The target is a ParB/Sulfiredoxin domain-containing protein from Eubacteriales.

Target sequence: METEIERIDRYEDERFSKTVLYQHGAFLVNGKPCEVEVTGGNSAVIRGEDAGLYPEIIDAFRFYAGHITRFVDVKGELVREFPPVEIFKVKLEKLQPSQFYVDQDKLAAVRTFIHGPEDIVIPVIPDGGGYISLDGHTRLAAAIDAGYSEVRAFIDEDPPPVEGFVAEARKRGIYTPYDMRRVTHDEYEVLWNKFCDDYFAETGALEDNSAQKS

Starting nanobody binder, with both chains numbered sequentially: DVQLVESGGGLVQPGGSLRLSCAASGFTSSKIIIGWFRQAPGKEREFIGAIIWSPNVKYYAISERGRFTISRDNSKNTLYLQMNSLRPEDTAVYYCAANIFFGGPYDSPSNYQYWGQGTLVTVSS

Predicted complex (target, then binder):
């Protein structure tokens, strides 16, 4: 029987605290809750029924929070530790987005969890004299709303293949988080789905069902 | 470029089993979520399940737990969907898709940027 691990991607779920949900630390392991709660700049605590599965859950958590490198259990005993990751300040004007739209419903929820620029930690890769933001675009919009000009970042050593999305963002005039378009949830679903469908049709293999066959 | 190619579809009788494959290539990162979806005629795409490529973390739609299993072969960059106890309502085109931004929810097609062409599964007596 393979282990079934699910991450809860919404900010409302009675099985988990809102802090853990915001931090992407809410998991169901074979249907049972497991929490990863950030406790410091690089540290977290993990708690759940099956400690034998903690290494897998930690790996899944670190997809969203690669800067968290030290994990302990509820007794304070070390579960896993990774090589140190530097967290540094970055100006919003130095961040090239890899996304174009911000869902206003998600933005409203994210605002309730941000109390300072240090709460916003974004995975990036270098890009000329600045960086490409790989994730956290809603949190960047929240930073703008709060009047912050800087956030925190870390270098992602295993970045996803975002080059095409960055090129498309630039075509749309999106060079900083200030350029991202805020849209309603309904608009977000239509606009982002349309973009992804069009992008896939241009870059993926398709059957020869167009008006012309060669 | 990221490419996904499904295969293994066909005609199967109710109660039968079928194994679909998704060949994945062009990935430069291990931080990729690969999902399976299906679309019956006149219906919206429906989430079946997903796997984080590394580590091997799996997600299933609640209605499909117990009948469908997602697995992978690390040596072949291939994802599998094993479908058991098939029913006529499982008739659909089955797609694999890649989510490269790690954004949730994983059951939303709008979070998947790369899609295969699909493979048809027909369940009929």
């Amino acid at each position: 029987m393979e282990t079934e691990i699910e991450r809860i991607d919404r900010y409302e779920d009675e099985r988990f605290s809102k802090t853990v949900l915001y931090q992407h630390g809410a998991f169901l392991v074979n249907g049972k809750p497991c929490e990863v709660e950030v406790t410091g700049g690089n540290s977290a605590v993990i708690r759940g029924e099956d400690a034998g599965l903690y290494p897998e859950i930690i790996d899944a958590f670190r997809f969203y929070a690669g800067h968290i490198t030290r994990f302990v259990d509820v007794k304070g005993e070390l579960v896993r530790e990774f090589p140190p990751v530097e967290i540094f300040k970055v100006k919003l004007e130095k961040l090239q987005p890899s996304q174009f739209y911000v869902d206003q419903d998600k933005l409203a929820a994210v605002r309730t969890f941000i109390h300072g620029p240090e709460d916003i930690v974004i995975p990036v890769i270098p890009d000329g004299g600045g960086y490409i933001s790989l994730d956290g675009h809603t949190r960047l919009a929240a930073a703008i709303d709060a009047g912050y000009s800087e956030v925190r970042a870390f270098i992602d050593e295993d970045p996803p293949p975002v080059e095409g999305f960055v090129a498309e963002a630039r075509k749309r005039g999106i060079y900083t988080p200030y350029d991202m378009r805020r849209v309603t949830h309904d608009e977000y679903e239509v606009l982002w789905n349309k973009f992804c469908d069009d992008y896939f049709a241009e870059t993926g293999a398709l059957e020869d069902n167009s008006a012309q066959k060669s | 470029d990221v490419q996904l190619v499904e295969s293994g579809g066909g005609l199967v009788q109710p109660g039968g089993s079928l194994r679909l494959s998704c060949a994945a290539s062009g990935f430069t990162s291990s931080k990729i979520i690969i999902g399976w979806f299906r679309q019956a005629p006149g219906k919206e795409r429906e989430f079946i399940g997903a796997i984080i490529w590394s580590p091997n973390v799996k997600y299933y739609a609640i209605s499909e737990r117990g009948r469908f299993t997602i697995s992978r072969d690390n040596s072949k960059n291939t994802l599998y969907l094993q479908m058991n106890s098939l029913r006529p309502e499982d008739t659909a085109v089955y797609y694999c898709a890649a989510n490269i931004f790690f954004g949730g929810p994983y059951d939303s097609p709008s979070n998947y940027q790369y899609w295969g062409q699909g493979t048809l599964v027909t369940v009929s007596s």

Every structure and change in binding described here is a computational prediction, not a measurement.

## K31→H in CDR1

Does K31→H loosen the binder's predicted hold on the target? Yes, the modelled hold is weaker.

The binder's K31 lies against target F63 and forms a salt bridge with target D156. With histidine, the model cannot place the binder reliably. A shorter, mostly uncharged side chain may be a poor substitute beside that aspartate. The starting design remains the incumbent, the best design so far, on which the next variant is built.

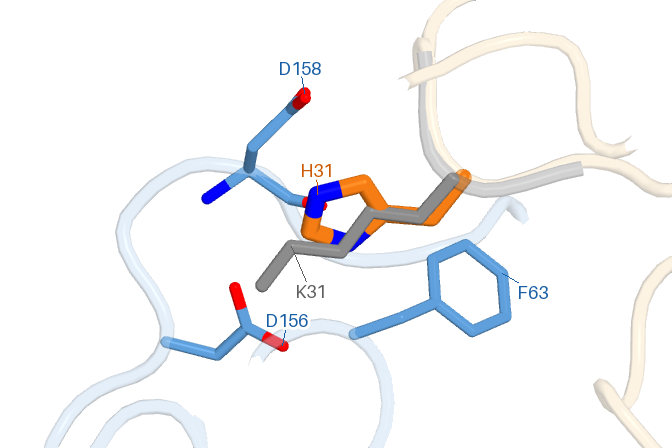
K31→H is shown with the old side chain in gray, the new one in orange, and target F63, D156 and D158 in blue. Each close-up shows one of several predicted models, with close polar atoms joined by dashes; the discussion ignores those that don't recur across predictions.

## Q113→A in CDR3

How does Q113→A affect recognition of the target? Predicted recognition improves.

Glutamine rests against target F165, whereas alanine only grazes target F200. These contacts do not explain the gain, though a small nonpolar group may be easier than a polar amide to fit beside aromatic rings. A113 is carried forward in the new incumbent.

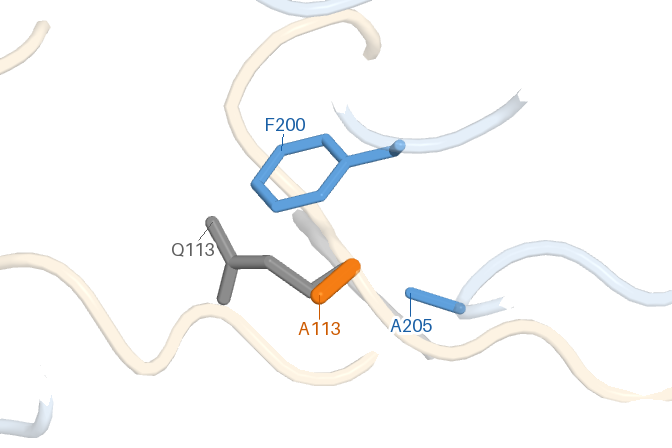
Q113→A appears with target F200 and A205, the old binder overlaid on the new pose.

## Y59→F in CDR2

Can I order Y59→F without expecting to lose binding? Yes, binding is predicted to hold steady.

Removing the hydroxyl costs a hydrogen bond to target R7, but the ring still meets target R7 and D9. The pose shifts: binder K31 reaches target D158, while binder I33 leaves target F63 and binder F101 leaves target W192. The hydrogen bond seems dispensable here, but with no overall gain, the incumbent stays.

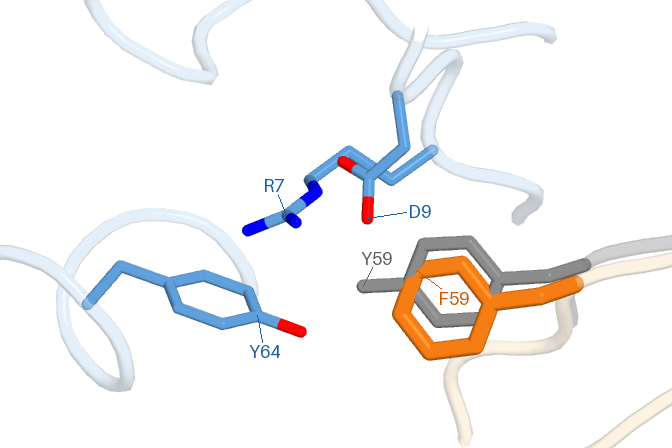
Y59→F is shown with target R7, D9 and Y64.

## G103→H in CDR3

Is the G103→H variant worth synthesizing for tighter binding? Probably not, as computed binding looks unchanged.

Glycine makes only glancing contact with target D135, and histidine merely brushes target K106 and D135. There appears to be room for the ring, but little for it to grip. The incumbent keeps G103.

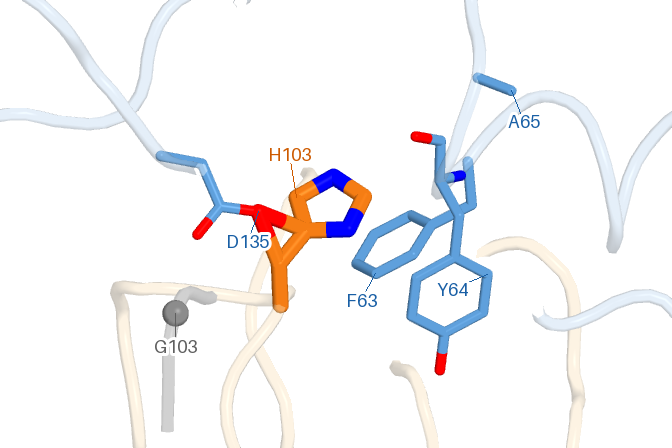
G103→H appears with target F63, Y64, A65 and D135, the old binder overlaid on the new pose.

## Y59→E in CDR2

Does Y59→E push predicted affinity up or down? In neither direction, it seems.

Tyrosine hydrogen-bonds to target R7 and lies against R7 and D9. Glutamate instead forms a salt bridge with that arginine and touches target I5, while binder K31 gains contact with target D158. The charge pair may make up for the lost ring, leaving an even trade. Y59 stays.

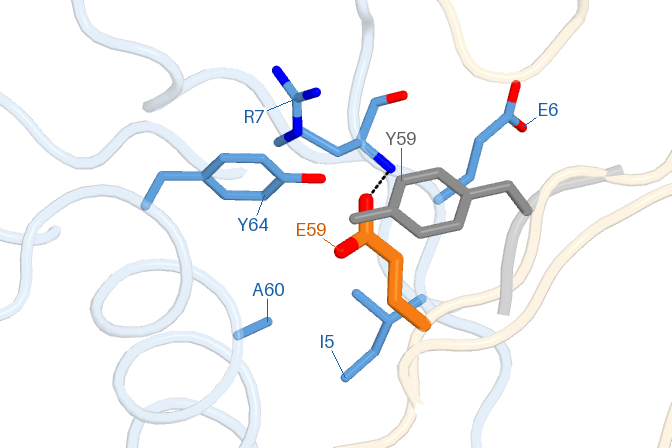
Y59→E appears with target I5, E6, R7, A60 and Y64, the old binder overlaid on the new pose.

## S108→D in CDR3

What happens to affinity when S108→D is introduced? Predicted affinity falls sharply.

The serine has no consistent target contact, and the variant yields no dependable pose, so contacts cannot explain the drop. The added negative charge might disturb the binder's loop or be repelled by this acidic target, but both ideas are conjecture. The incumbent is unchanged.

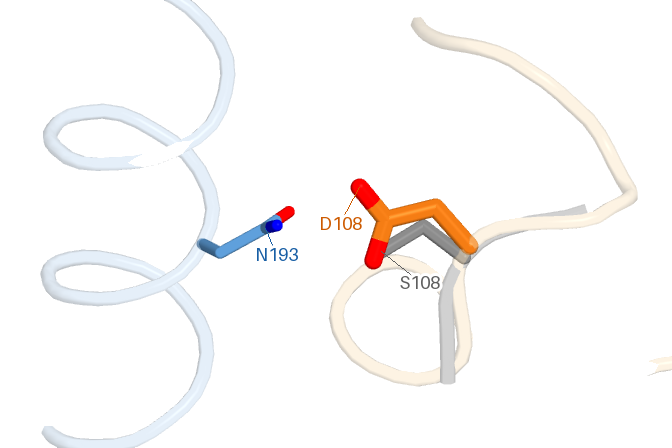
S108→D appears with target N193, the variant overlaid on the earlier design's pose.

## S30→F in CDR1

Does S30→F reduce how well the binder holds on? Yes, the predicted hold is reduced.

Serine hydrogen-bonds to target D158. Phenylalanine bonds to that aspartate through its backbone and leans on target P161. Elsewhere, binder K31 gains a hydrogen bond to the backbone of target F63, and binder F101 loses target V162. A small hydroxyl-bearing side chain probably suits the aspartate better than a bulky ring does. S30 is retained.

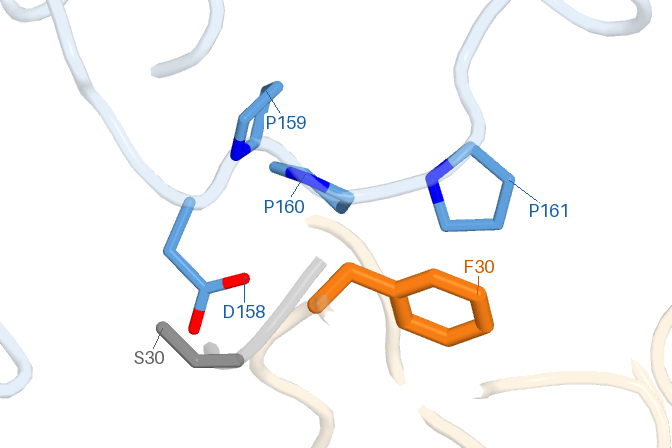
S30→F appears with target D158, P159, P160 and P161, the old binder overlaid on the new pose.

## V57→S in CDR2

What does V57→S do to recognition of the target? Modelled recognition suffers.

Valine sits against target I5 and A60, both nonpolar. With serine, the binder's placement becomes uncertain. A smaller, polar side chain probably covers this hydrophobic patch poorly, and burying a hydroxyl without a partner is costly. The incumbent stands.

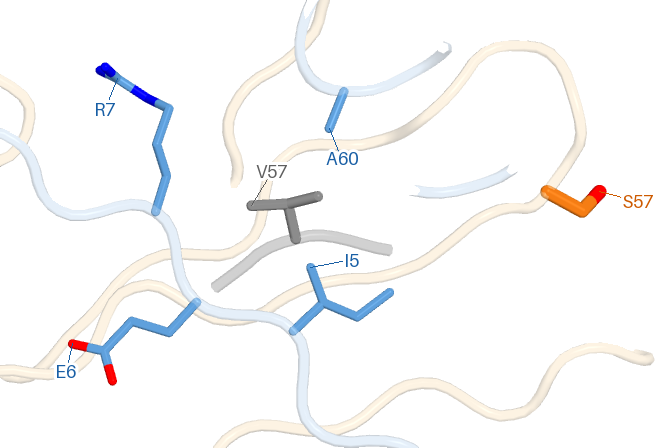
V57→S appears with target I5, E6, R7 and A60, the variant overlaid on the earlier design's pose.

## V57→L in CDR2

Can I order V57→L without expecting weaker binding? Yes, binding is predicted to improve greatly.

Leucine keeps valine's contacts with target I5 and A60 and extends to target R7, F27 and Y64. Its longer hydrophobic side chain plausibly fills space that valine leaves open and serine cannot reach.

The pose also shifts. Binder K31 gains a hydrogen bond to the backbone of target D158, binder F101 moves from target V162 and F165 to target F63 and Y64, and binder I33 loses target F63. Some of the benefit may come from this rearrangement. The variant, carrying L57 and A113, becomes the incumbent.

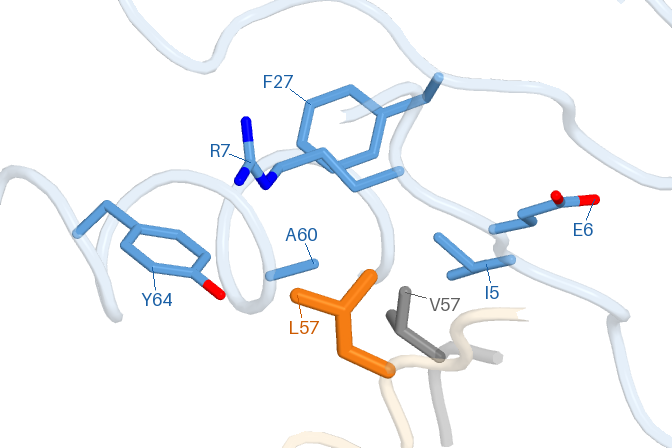
V57→L is shown with target I5, E6, R7, F27, A60 and Y64.

## P105→S in CDR3

Is the P105→S variant worth making if I want tighter binding? Probably not, since predicted binding is about the same.

Proline rests on target W192, while serine finds no lasting partner. Meanwhile, binder F102 gains target F200 and loses target V162. Either the proline contact contributes little or the loop's adjustment offsets its loss. The incumbent keeps P105.

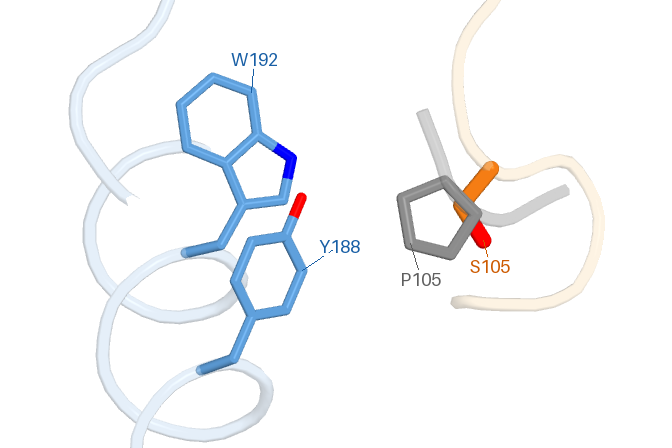
P105→S is shown with target Y188 and W192.

## G103→I in CDR3

Which way does G103→I push affinity? Down, according to the prediction.

In the current incumbent, glycine has no persistent target contact. Isoleucine nestles against target F165, W192 and F200, but binder F101 abandons target F63 and Y64 for target P161, F165 and F200. Histidine was tolerated here in an earlier incumbent, so bulk alone is an unlikely explanation. The cost may lie in relocating F101. G103 stays.

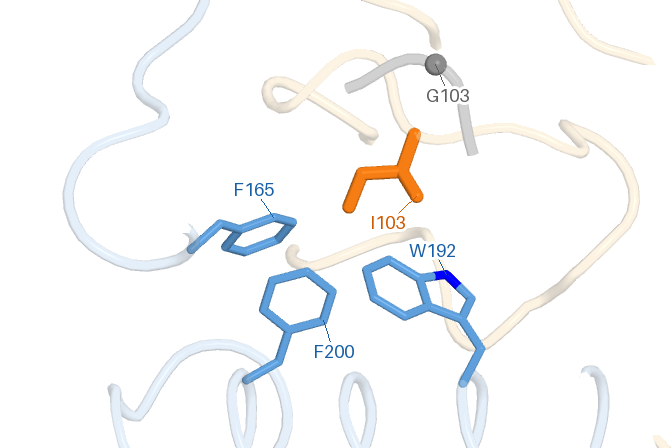
G103→I is shown with target F165, W192 and F200.

## Y106→F in CDR3

What becomes of affinity when the binder carries Y106→F? Computed affinity falls.

Tyrosine both touches target D9 and hydrogen-bonds to it. Phenylalanine loses those interactions and only skims target Y64. Since the side chains differ by just a hydroxyl, that group probably anchors the ring to the aspartate. The incumbent retains Y106.

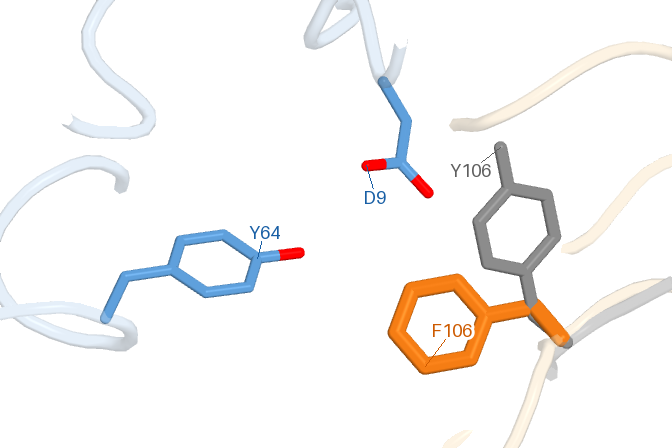
Y106→F is shown with target D9 and Y64.

## F102→L in CDR3

Does F102→L weaken the binder's grip? Yes, the predicted grip is far weaker.

Phenylalanine spans target P160, P161, V162 and F165, of which leucine keeps only P160 and F165. The pose shifts, separating binder L57 from target A60 and breaking the hydrogen bonds from binder Y59 to target R7 and from binder Y106 to target D9. The broad, flat ring may help seat the whole binder, something hydrophobicity alone does not seem to achieve. F102 stays.

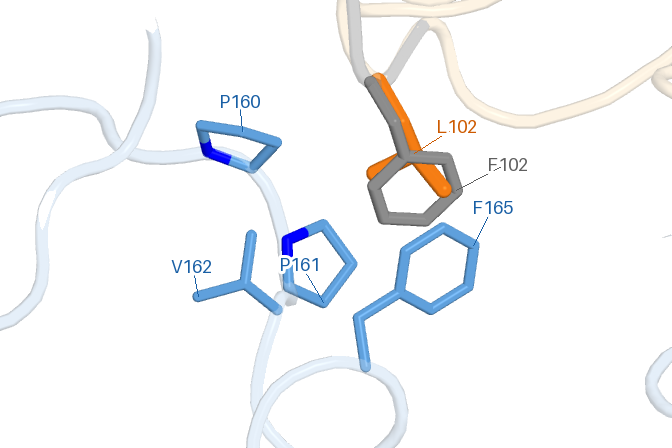
F102→L is shown with target P160, P161, V162 and F165.

## I52→Q in CDR2

How does recognition respond to I52→Q? Predicted recognition suffers badly.

Both side chains touch target F63, but the pose changes with glutamine. Binder L57 loses target R7 and Y64, and binder K58 loses its backbone-to-backbone hydrogen bond with target R7. A flexible polar amide probably sits less well than isoleucine against the aromatic ring, unsettling the rest of CDR2. The incumbent keeps I52.

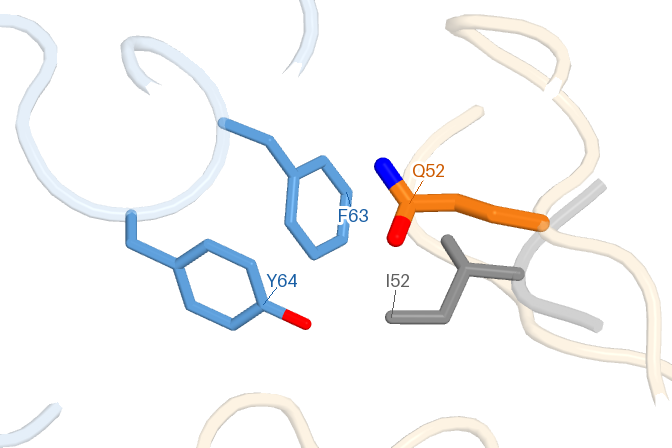
I52→Q is shown with target F63 and Y64.

## F102→G in CDR3

Can I order F102→G and expect binding to hold up? No, binding is predicted to drop steeply.

Glycine removes the ring that covers target P160, P161, V162 and F165, and no trustworthy pose emerges. Extra loop flexibility may contribute, but the leucine result suggests that losing the aromatic surface is the shared problem. The incumbent is unchanged.

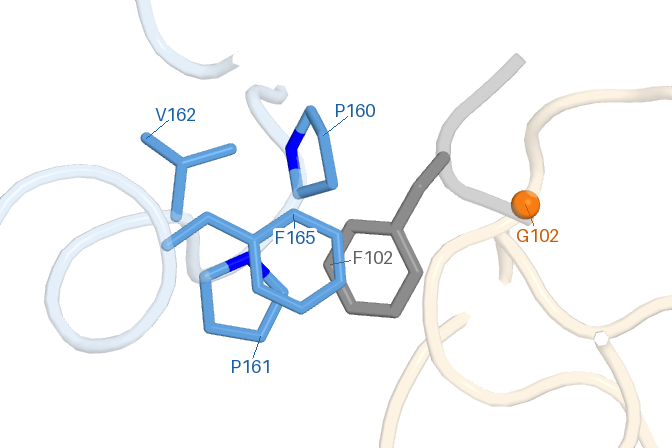
F102→G appears with target P160, P161, V162 and F165, the variant overlaid on the earlier design's pose.

## P55→V in CDR2

Is the P55→V variant worth synthesizing for a tighter hold? It likely is, as predicted binding improves.

Valine touches target D59, A60 and F63, just as proline does. The gains lie elsewhere: binder K31 meets target P160, binder I52 reaches target Y64, and binder N56 hydrogen-bonds to the backbone of target T3. Releasing proline's backbone constraint may let the loop settle while preserving its nonpolar contact. V55 joins the incumbent.

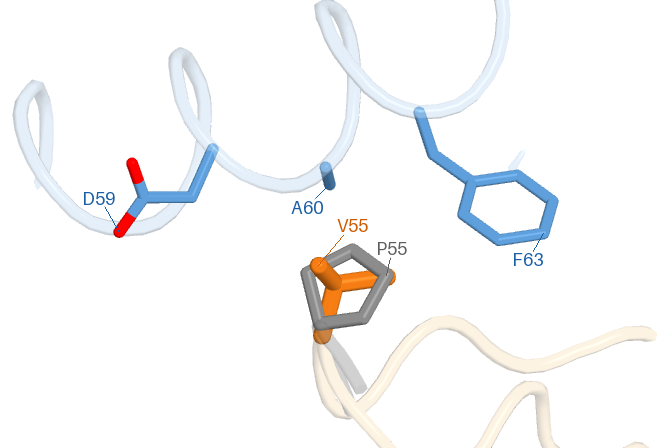
P55→V is shown with target D59, A60 and F63.

## What this target wants

The best design overall combines P55→V, V57→L and Q113→A. It is predicted to bind far better than the start, and its interface is modelled with confidence.

Final sequence: DVQLVESGGGLVQPGGSLRLSCAASGFTSSKIIIGWFRQAPGKEREFIGAIIWSVNLKYYAISERGRFTISRDNSKNTLYLQMNSLRPEDTAVYYCAANIFFGGPYDSPSNYAYWGQGTLVTVSS

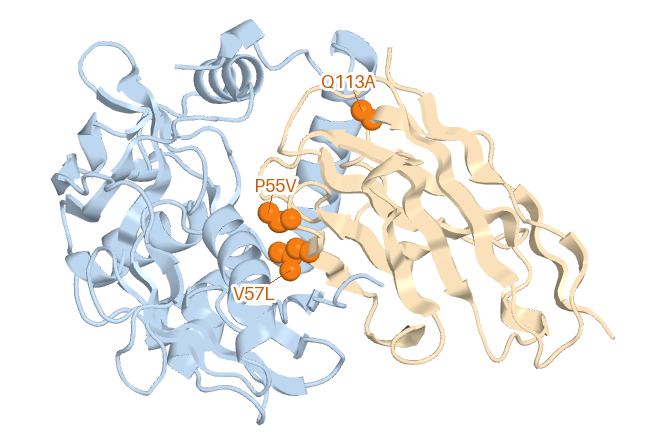
The final complex is shown with the target in pale blue, the binder in pale orange, and the substituted side chains V55, L57 and A113 as orange spheres.

The predictions favor a hydrophobic CDR2 against target I5, F27, A60, F63 and Y64, with isoleucine at binder position 52, valine at 55 and the longer reach of leucine at 57. Alongside them, binder K58 pairs its backbone with the target strand at I5 and R7. In CDR3, they favor phenylalanine at 102 against target P160 and F165, and a small alanine at 113 beside target F200.

Polar contacts seem to matter selectively. The predictions favor keeping binder Y106 for target D9, and binder S30 and K31 for the acidic target loop around D158. Binder positions 59 and 105 look more forgiving, at least for the substitutions tried.

They argue against polar replacements at binder positions 52 and 57, removing the ring at 102 or the hydroxyl at 106, and introducing phenylalanine at 30, histidine at 31 or aspartate at 108. They also disfavor isoleucine at 103, where new hydrophobic contacts come with a displaced neighbor and weaker predicted binding.